Reading the interface between an antibody Fv and a ParE-like toxin

The starting design is an antibody Fv set against a ParE-like toxin domain protein from a type II toxin-antitoxin system of Bacillota. Every structure and outcome here is a computed prediction, untested by experiment.

Target: MNRQVPLKLEILPRAKRFFKSIRRDKELSQKFQKQIKNLQLNPSLGTLKSGDLGGVFSMDIRHNKVEYELAYCVEQLEDGKILLIILAGTRENFYNELKTYMKTTTRLKRH

Starting design: VH: EVQLQESGTELVKPGASVKISCKASGYTFTDYPLHWVKQRPEQGLEWIGYISPKSGKTKYNEKFKVKATLTADQSSSTAYMQLNSLTSEDSAVYFCKRFTLGFNVEDYWGQGTTLTVSS VL: DIELTQSPSSLSASLGGKVTITCKASQDVQMLLGWYQHKPGKGPRLLIHYAKALAPGIPSRFRGSGSGRDYSFSISNLEGGDIATYYCLQYNTGHTFGGGTKLEIK

This is the structural model for those sequences.
Amino acid sequence: MNRQVPLKLEILPRAKRFFKSIRRDKELSQKFQKQIKNLQLNPSLGTLKSGDLGGVFSMDIRHNKVEYELAYCVEQLEDGKILLIILAGTRENFYNELKTYMKTTTRLKRH
Amino acid sequence: EVQLQESGTELVKPGASVKISCKASGYTFTDYPLHWVKQRPEQGLEWIGYISPKSGKTKYNEKFKVKATLTADQSSSTAYMQLNSLTSEDSAVYFCKRFTLGFNVEDYWGQGTTLTVSS
Amino acid sequence: DIELTQSPSSLSASLGGKVTITCKASQDVQMLLGWYQHKPGKGPRLLIHYAKALAPGIPSRFRGSGSGRDYSFSISNLEGGDIATYYCLQYNTGHTFGGGTKLEIK
Repeated sequence: MNRQVPLKLEILPRAKRFFKSIRRDKELSQKFQKQIKNLQLNPSLGTLKSGDLGGVFSMDIRHNKVEYELAYCVEQLEDGKILLIILAGTRENFYNELKTYMKTTTRLKRH
Repeated sequence: EVQLQESGTELVKPGASVKISCKASGYTFTDYPLHWVKQRPEQGLEWIGYISPKSGKTKYNEKFKVKATLTADQSSSTAYMQLNSLTSEDSAVYFCKRFTLGFNVEDYWGQGTTLTVSS
Repeated sequence: DIELTQSPSSLSASLGGKVTITCKASQDVQMLLGWYQHKPGKGPRLLIHYAKALAPGIPSRFRGSGSGRDYSFSISNLEGGDIATYYCLQYNTGHTFGGGTKLEIK
């Protein structure tokens, strides 16, 4: 099997804020980093959402009995395909927050 | 509203070249690559390649790498496909399309350009 | 370089019936696979993307499934308007269309 080149990574602002908020928890940060590296090689590892979230994938990350969620998609930009990290956080209200964020996110990130 | 307007029907002789145009409107031309597709009744659909209008970068299906040349003019929001050394095998309908992955996959097609290569 | 083997090349079915089309890729396309409907005189229309997600405005009687190299597509409750040629498309590495399936309704 030929080795696949990792997708380039882009992280939206609210996901960036989440990653900053957990930076002192080295193990949790490493779990997210590891899953994102895996997704850069194979974005189909997550679960494809349905309905209003069609085209969005999610992945569960467990840490110290807390369930975290990671939402992402694959986006075609001018210079190729990227892995776009949309939102990360704890499970409570995650998908309602995701729906709201997607409605308000500017299309400027699509460049 | 996104629209892709292609040039009209072409009748050309074998050995000639032709340049097919695709004028984009309703979106920022430089934001998305444009793809080209060949359609023949018995051979179905074949992807030719794409062009990134901002950078001019292209990617081709290997089958078409010598046959087709893709270019874009940002000032007119128009993509072009030149087909060289025409034979009867090049007689087809040629579509331009905007295929965009993202939160939603977006797919817009031109109306098609019919090329007939006849002696 | 990815090949898509689409089967069958043609189908005949009755109104109200169900048909199934398969698409096998020469390598893993990571669910970056869509299904198109193409009618004469019109541009192709995207029905399914990401292997199984419905495109906007497409009714749920169109279904997609699969992963890796093996994908399938079905149409339930067939209507006269479903007479068309159907294609799979992979968009993981470049683009590749399947060979197409012509659907007739008796």

Residues are numbered sequentially along each chain, not by an antibody scheme. Binder residues are marked VH or VL, and unmarked ones belong to the target. VH CDR3 forms backbone hydrogen bonds with the strand carrying Val74 and Gln76, while VH CDR2 holds the loop residue Glu78. VL CDR1 lies against Leu41, Asn42, Ser44 and Lys81, and VL CDR2 covers Leu48, Gly55 and Phe57. Each mutant is compared with the parent, the best design so far.

Q: VH Ser52 packs and hydrogen-bonds with Glu78, and VH Gly102 bonds backbone to backbone with Val74. Evaluate VH p.Ser52Asn/p.Gly102Ala: is predicted binding better, worse or equivalent?

A: Far worse, so the parent stays. No reliable pose emerges. Both replacements add bulk beside hydrogen bonds, but their effects cannot be separated.

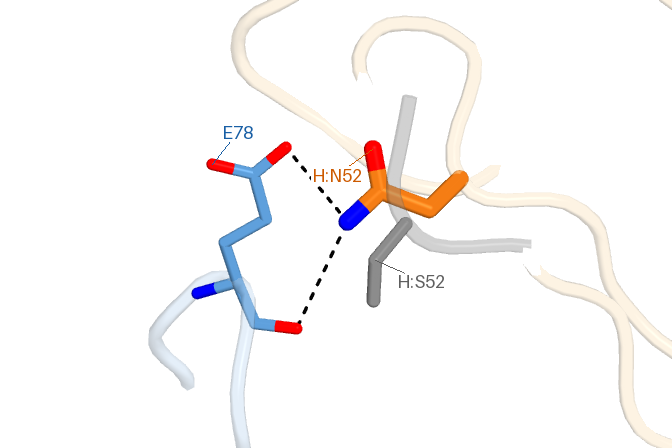
VH p.Ser52Asn beside Glu78, with the old side chain gray, the new one orange and target residues blue. Dashes in these pictures mark polar contacts in a single prediction; a bond that most other predictions lack is treated as absent in the text.

Q: VH Phe103 rests on Ile86 and Met102, and VL Lys52 on Leu48. What does VH p.Phe103Tyr/VL p.Lys52Arg do to the modelled interaction?

A: It tightens it, and this mutant becomes the parent. VH Tyr103 lies against the helical residues Met102 and Leu108, VL Arg52 only grazes Leu48, and VH Glu106 now meets Arg110. The ring may sit better on this hydrophobic patch, though either replacement could be responsible.

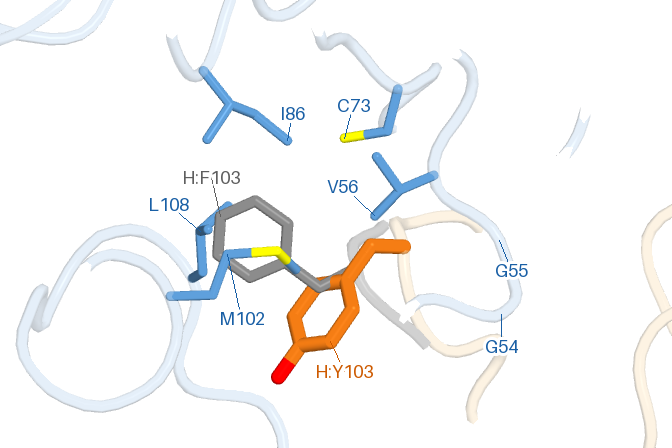
VH p.Phe103Tyr with Cys73, Ile86, Met102 and Leu108.

Q: VH Gly102 now brushes Val74 and Glu75, beside VH Tyr103 on Met102 and Leu108. Sort VH p.Gly102Ser/p.Tyr103Glu by prediction: stronger binder, weaker binder or no change?

A: Much weaker, and it is dropped. The model cannot place it confidently. Trading a ring for a charge on a hydrophobic patch is a plausible cause, although the serine may contribute.

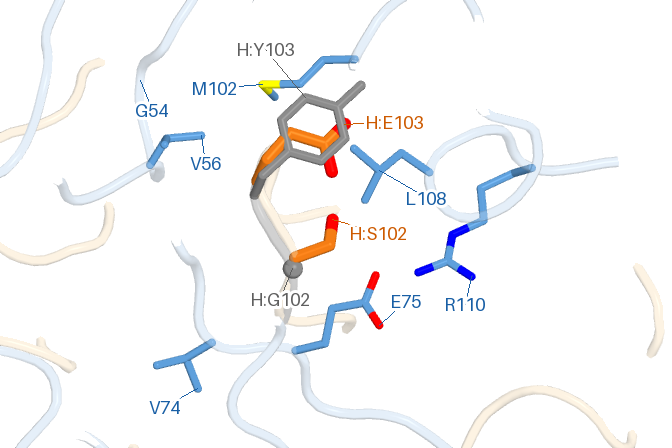
VH p.Gly102Ser/p.Tyr103Glu with Val74, Glu75, Met102 and Leu108.

Q: VH Thr100 leans on Arg110, and VL Ala53 hardly reaches Leu48 and Gly55. True or false: with VH p.Thr100Trp/VL p.Ala53Leu, predicted binding falls below the parent's.

A: False; it is predicted to bind far better, and both replacements carry forward. VH Trp100 spans Glu75 and Arg110, and VL Leu53 fits against Leu48, Ser50 and Gly54. VH Lys57 gains a salt bridge to Asp79 and VL Arg52 a bond to the Leu48 backbone, while a few contacts fade, including VL Tyr50's bond to Val74. The larger side chains probably fill empty space, in unknown shares.

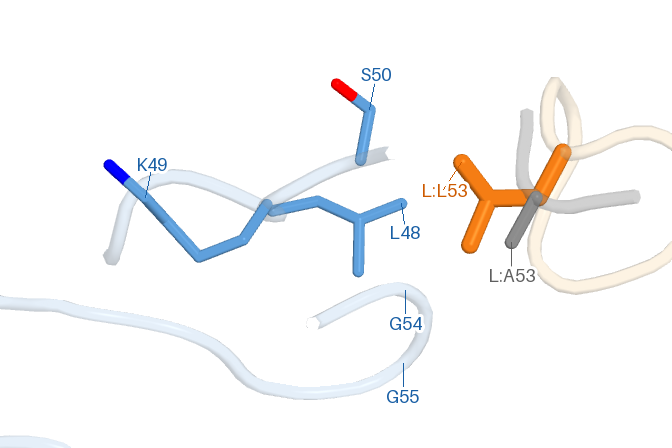
VL p.Ala53Leu with Leu48, Ser50, Gly54 and Gly55.

Q: VL Tyr50 covers Leu48, Gly55 and Phe57. Does VL p.Tyr50Val improve predicted binding?

A: No, it is a large regression and is discarded. No dependable pose remains. A short, branched valine presumably cannot replace a broad ring lying across these residues.

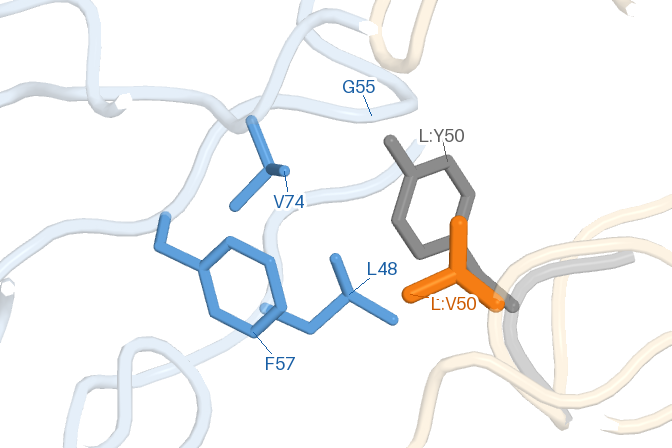
VL p.Tyr50Val with Leu48, Gly55 and Phe57.

Q: VH Ser52 sits against Glu78. Claim: VH p.Ser52Gln is a better predicted binder than the parent. Agree or disagree?

A: Disagree; it is predicted to bind far worse, and serine stays. VH Gln52 still touches Glu78, and VL Arg52 loses its bond to Leu48. These contacts explain little, but the asparagine mutant also fares badly, suggesting that this spot needs a small residue.

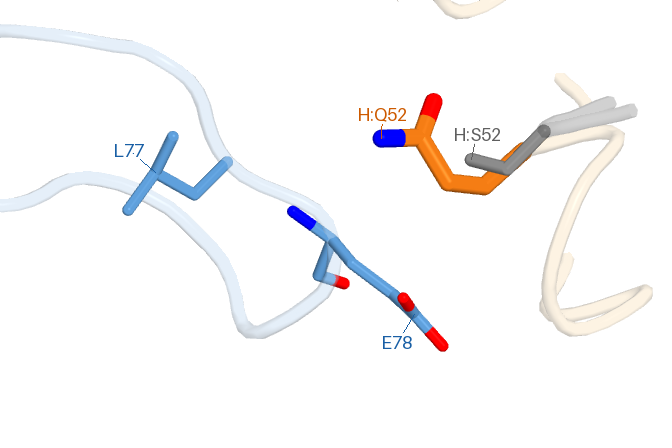
VH p.Ser52Gln with Leu77 and Glu78.

Q: VL Gln30 hydrogen-bonds to the Leu41 backbone and touches Asn42. Evaluate VL p.Gln30Tyr: is predicted binding better, worse or equivalent?

A: Worse, so glutamine remains. The ring contacts Gln4, Asn42 and Pro43 but gives up the hydrogen bond, which appears to matter more than the added packing.

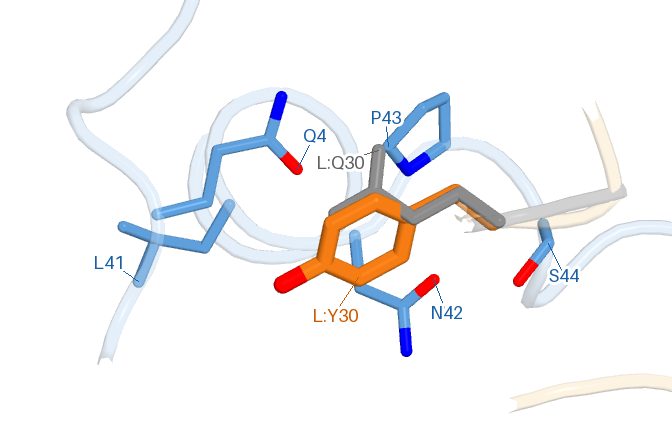
VL p.Gln30Tyr with Gln4, Leu41, Asn42 and Pro43.

Q: VL Asp28 skims Asn42, and VL Leu32 packs against Lys81. What does VL p.Asp28Asn/p.Leu32Glu do to the modelled interaction?

A: Nothing notable; it holds, and the parent is kept. VL Asn28 stays peripheral, while VL Glu32 forms a salt bridge with Lys81. VH gains hydrogen bonds to Glu78 and Asp52 but loses the Asp79 salt bridge and some VH Tyr103 packing. Gains and losses seem to cancel.

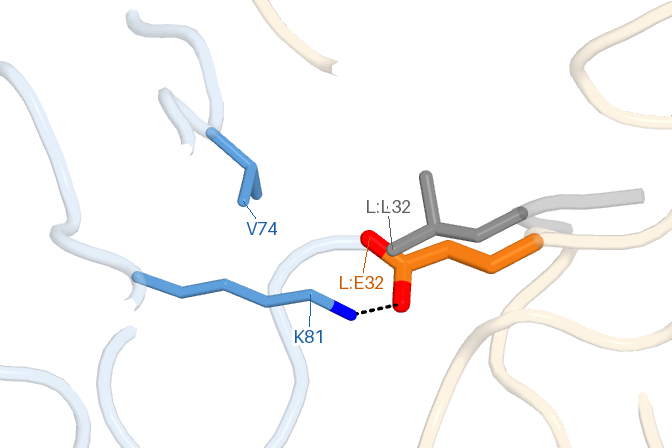
VL p.Leu32Glu with Val74 and Lys81.

Q: VH Gly102 lightly touches Cys73, Val74 and Glu75. Sort VH p.Gly102Arg by prediction: stronger binder, weaker binder or no change?

A: No real change, so glycine stays. The arginine lies along Glu75 and Leu108 and bonds to the Leu108 backbone, but VH Trp100 loses Glu75 and Arg110. The two may compete for space. Evidently this position can accept a long, flexible side chain.

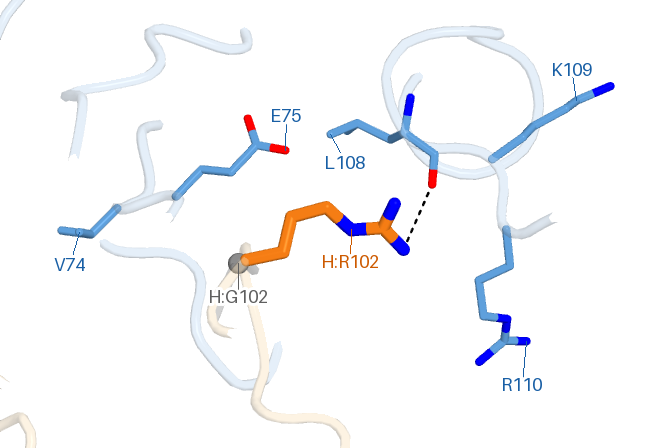
VH p.Gly102Arg with Glu75, Leu108 and Arg110.

Q: VH Ser55 hydrogen-bonds to Glu78, and VH Gly102 skirts Cys73 to Glu75. True or false: with VH p.Ser55Asn/p.Gly102Ile, predicted binding falls below the parent's.

A: True, by a wide margin, and the mutant is dropped. Its pose is unresolved. Asparagine may disturb the hold on Glu78, or branched isoleucine may crowd the strand where flexible arginine does not.

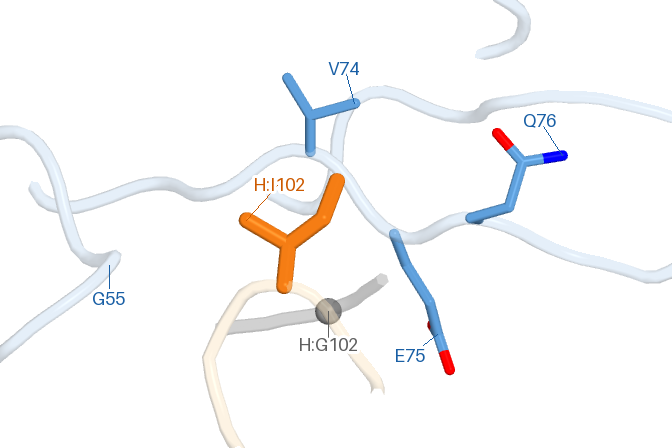
VH p.Gly102Ile with Val74, Glu75 and Gln76.

Q: VL Leu53 rests on Leu48, Ser50 and Gly54. Does VL p.Leu53Lys improve predicted binding?

A: No; it is about level, and leucine is retained. Lysine keeps Leu48 and Gly54 and bonds to the Lys49 backbone. VH Tyr103 gains a backbone bond to Gly55, while VL Arg52 lets go of Leu48. Lysine's hydrocarbon stem probably stands in for leucine.

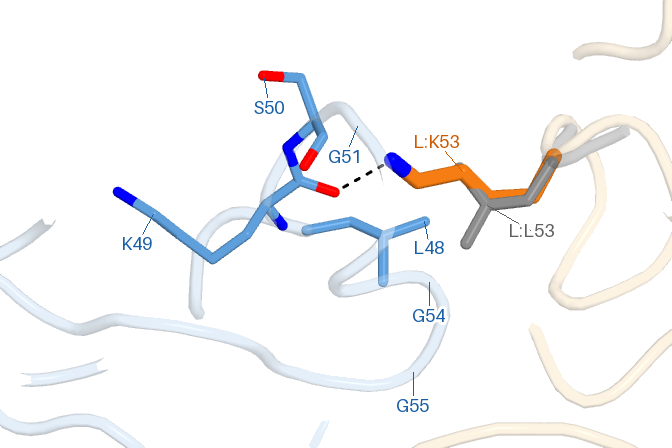
VL p.Leu53Lys with Leu48, Lys49, Ser50 and Gly54.

Q: VH Pro33, initially against Gln76, has no lasting target contact in the parent. Claim: VH p.Pro33Phe is a better predicted binder. Agree or disagree?

A: Agree, and it becomes the parent. The ring settles on Gln76 and Glu78, and VH Ser52 switches from packing against Glu78 to hydrogen-bonding with it. Phenylalanine likely closes a gap over the carbon stems of these polar side chains.

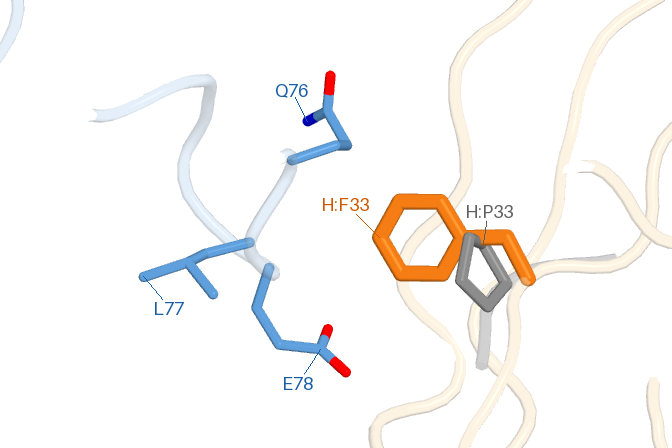
VH p.Pro33Phe with Gln76, Leu77 and Glu78.

Q: VL Gln30 bonds to Gln4 and Leu41 and touches Asn42, while VL Arg52 packs and bonds with Leu48. Evaluate VL p.Gln30Asn/p.Arg52Ala: is predicted binding better, worse or equivalent?

A: Worse, so the parent stands. VL Asn30 meets only Pro43, VL Ala52 loses contact, and VL Asn92 drops a bond to Lys81. New VH contacts with Glu78, Lys81 and Arg110 do not compensate. Both shorter side chains probably lack reach, though neither is tested alone.

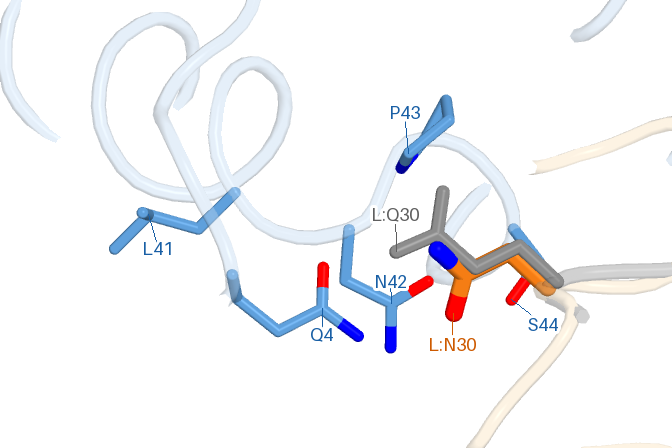
VL p.Gln30Asn with Gln4, Leu41, Asn42 and Pro43.

Q: VH Tyr32 lies against His111, and VH Phe33 against Gln76 and Glu78. What does VH p.Tyr32Trp/p.Phe33Tyr do to the modelled interaction?

A: It loosens it, and neither replacement is kept. Yet VH Trp32 adds Arg110 packing and a bond to the His111 backbone, and VH Tyr33 adds bonds to the Leu77 and Glu78 backbone. The contacts do not account for the decline.

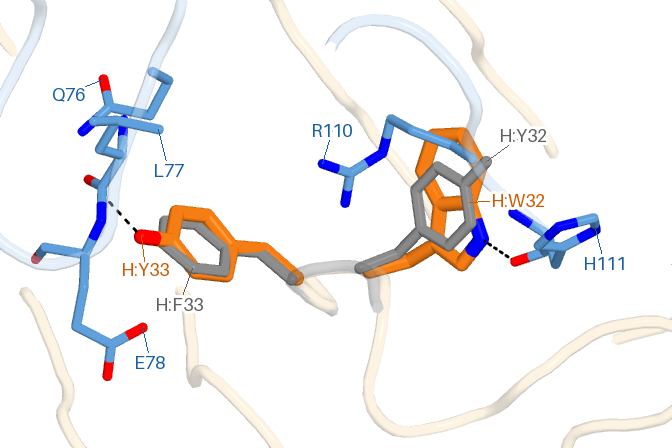
VH p.Tyr32Trp/p.Phe33Tyr with Gln76, Leu77, Glu78, Arg110 and His111.

Q: VH Leu101 pairs backbones with Gln76, and VL Arg52 holds Leu48. Sort VH p.Leu101Lys/VL p.Arg52Phe by prediction: stronger binder, weaker binder or no change?

A: Much weaker, and it is set aside. The model finds no convincing arrangement. The lysine brings positive charge near Lys81, and phenylalanine cannot supply arginine's hydrogen bond; either might be costly.

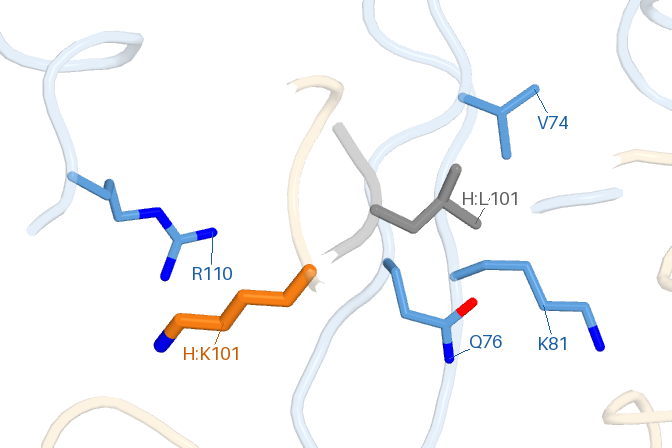
VH p.Leu101Lys with Val74, Gln76, Lys81 and Arg110.

Q: VH Lys54 just grazes Glu78, and VL His95 makes no steady contact. True or false: with VH p.Lys54Arg/VL p.His95Phe, predicted binding falls below the parent's.

A: True, so the parent is unchanged. Neither new residue engages the target. VH packs more around Gln76 to Glu78, but VL Arg52 and VL Asn92 lose bonds to Leu48 and Lys81, hinting at an indirect shift in the fit.

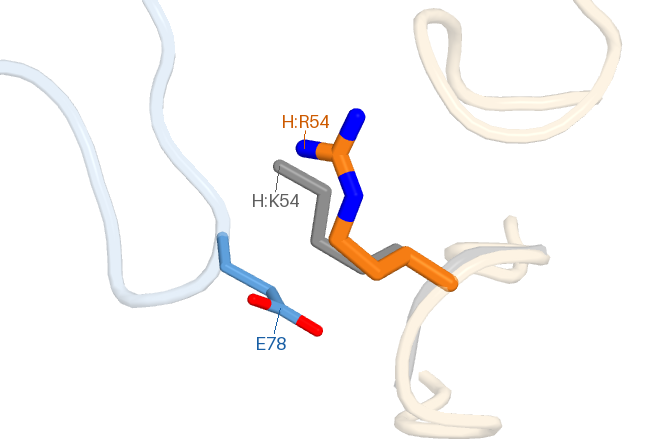
VH p.Lys54Arg near Glu78.

The best design carries VH p.Pro33Phe/p.Thr100Trp/p.Phe103Tyr and VL p.Lys52Arg/p.Ala53Leu. It has a confidently modelled interface and is predicted to bind far better than the start.

Final design: VH: EVQLQESGTELVKPGASVKISCKASGYTFTDYFLHWVKQRPEQGLEWIGYISPKSGKTKYNEKFKVKATLTADQSSSTAYMQLNSLTSEDSAVYFCKRFWLGYNVEDYWGQGTTLTVSS VL: DIELTQSPSSLSASLGGKVTITCKASQDVQMLLGWYQHKPGKGPRLLIHYARLLAPGIPSRFRGSGSGRDYSFSISNLEGGDIATYYCLQYNTGHTFGGGTKLEIK

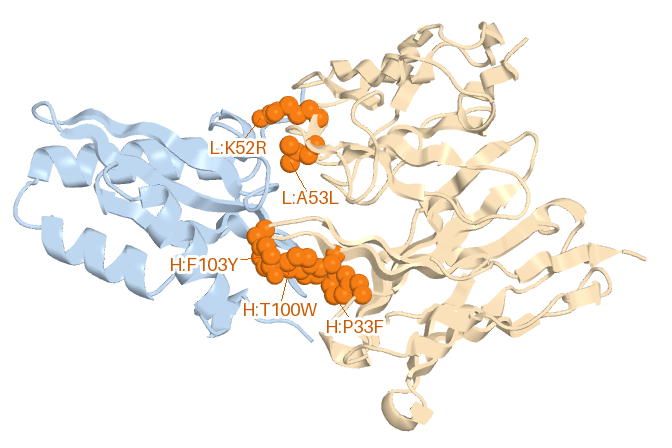
The final complex, target pale blue and binder pale orange, with side chains that differ from the start as orange spheres.

For this target, the predictions favor aromatic rings at VL 50 over Leu48, Gly55 and Phe57, at VH 33 over Gln76 and Glu78, and at VH 103 against Met102 and Leu108. Leucine or lysine suits VL 53. VH Trp100 arrives with a large gain but is not among the final contacts, so its role is uncertain.

The favored polar contacts come from serines at VH 52 and 55 to Glu78, VH Lys57 to Asp79, and the VH Leu101 backbone to Gln76. VL Gln30 reaches Gln4 and Leu41, VL Arg52 reaches Leu48, and VL Asn92 holds Lys81.

The clearest things to avoid are valine at VL 50, a larger residue at VH 52 and tyrosine at VL 30. Charges at VH 101 or 103 are suspect, though only paired replacements implicate them. Extra hydrogen bonds and salt bridges do not by themselves ensure better predicted binding, especially when they displace existing contacts.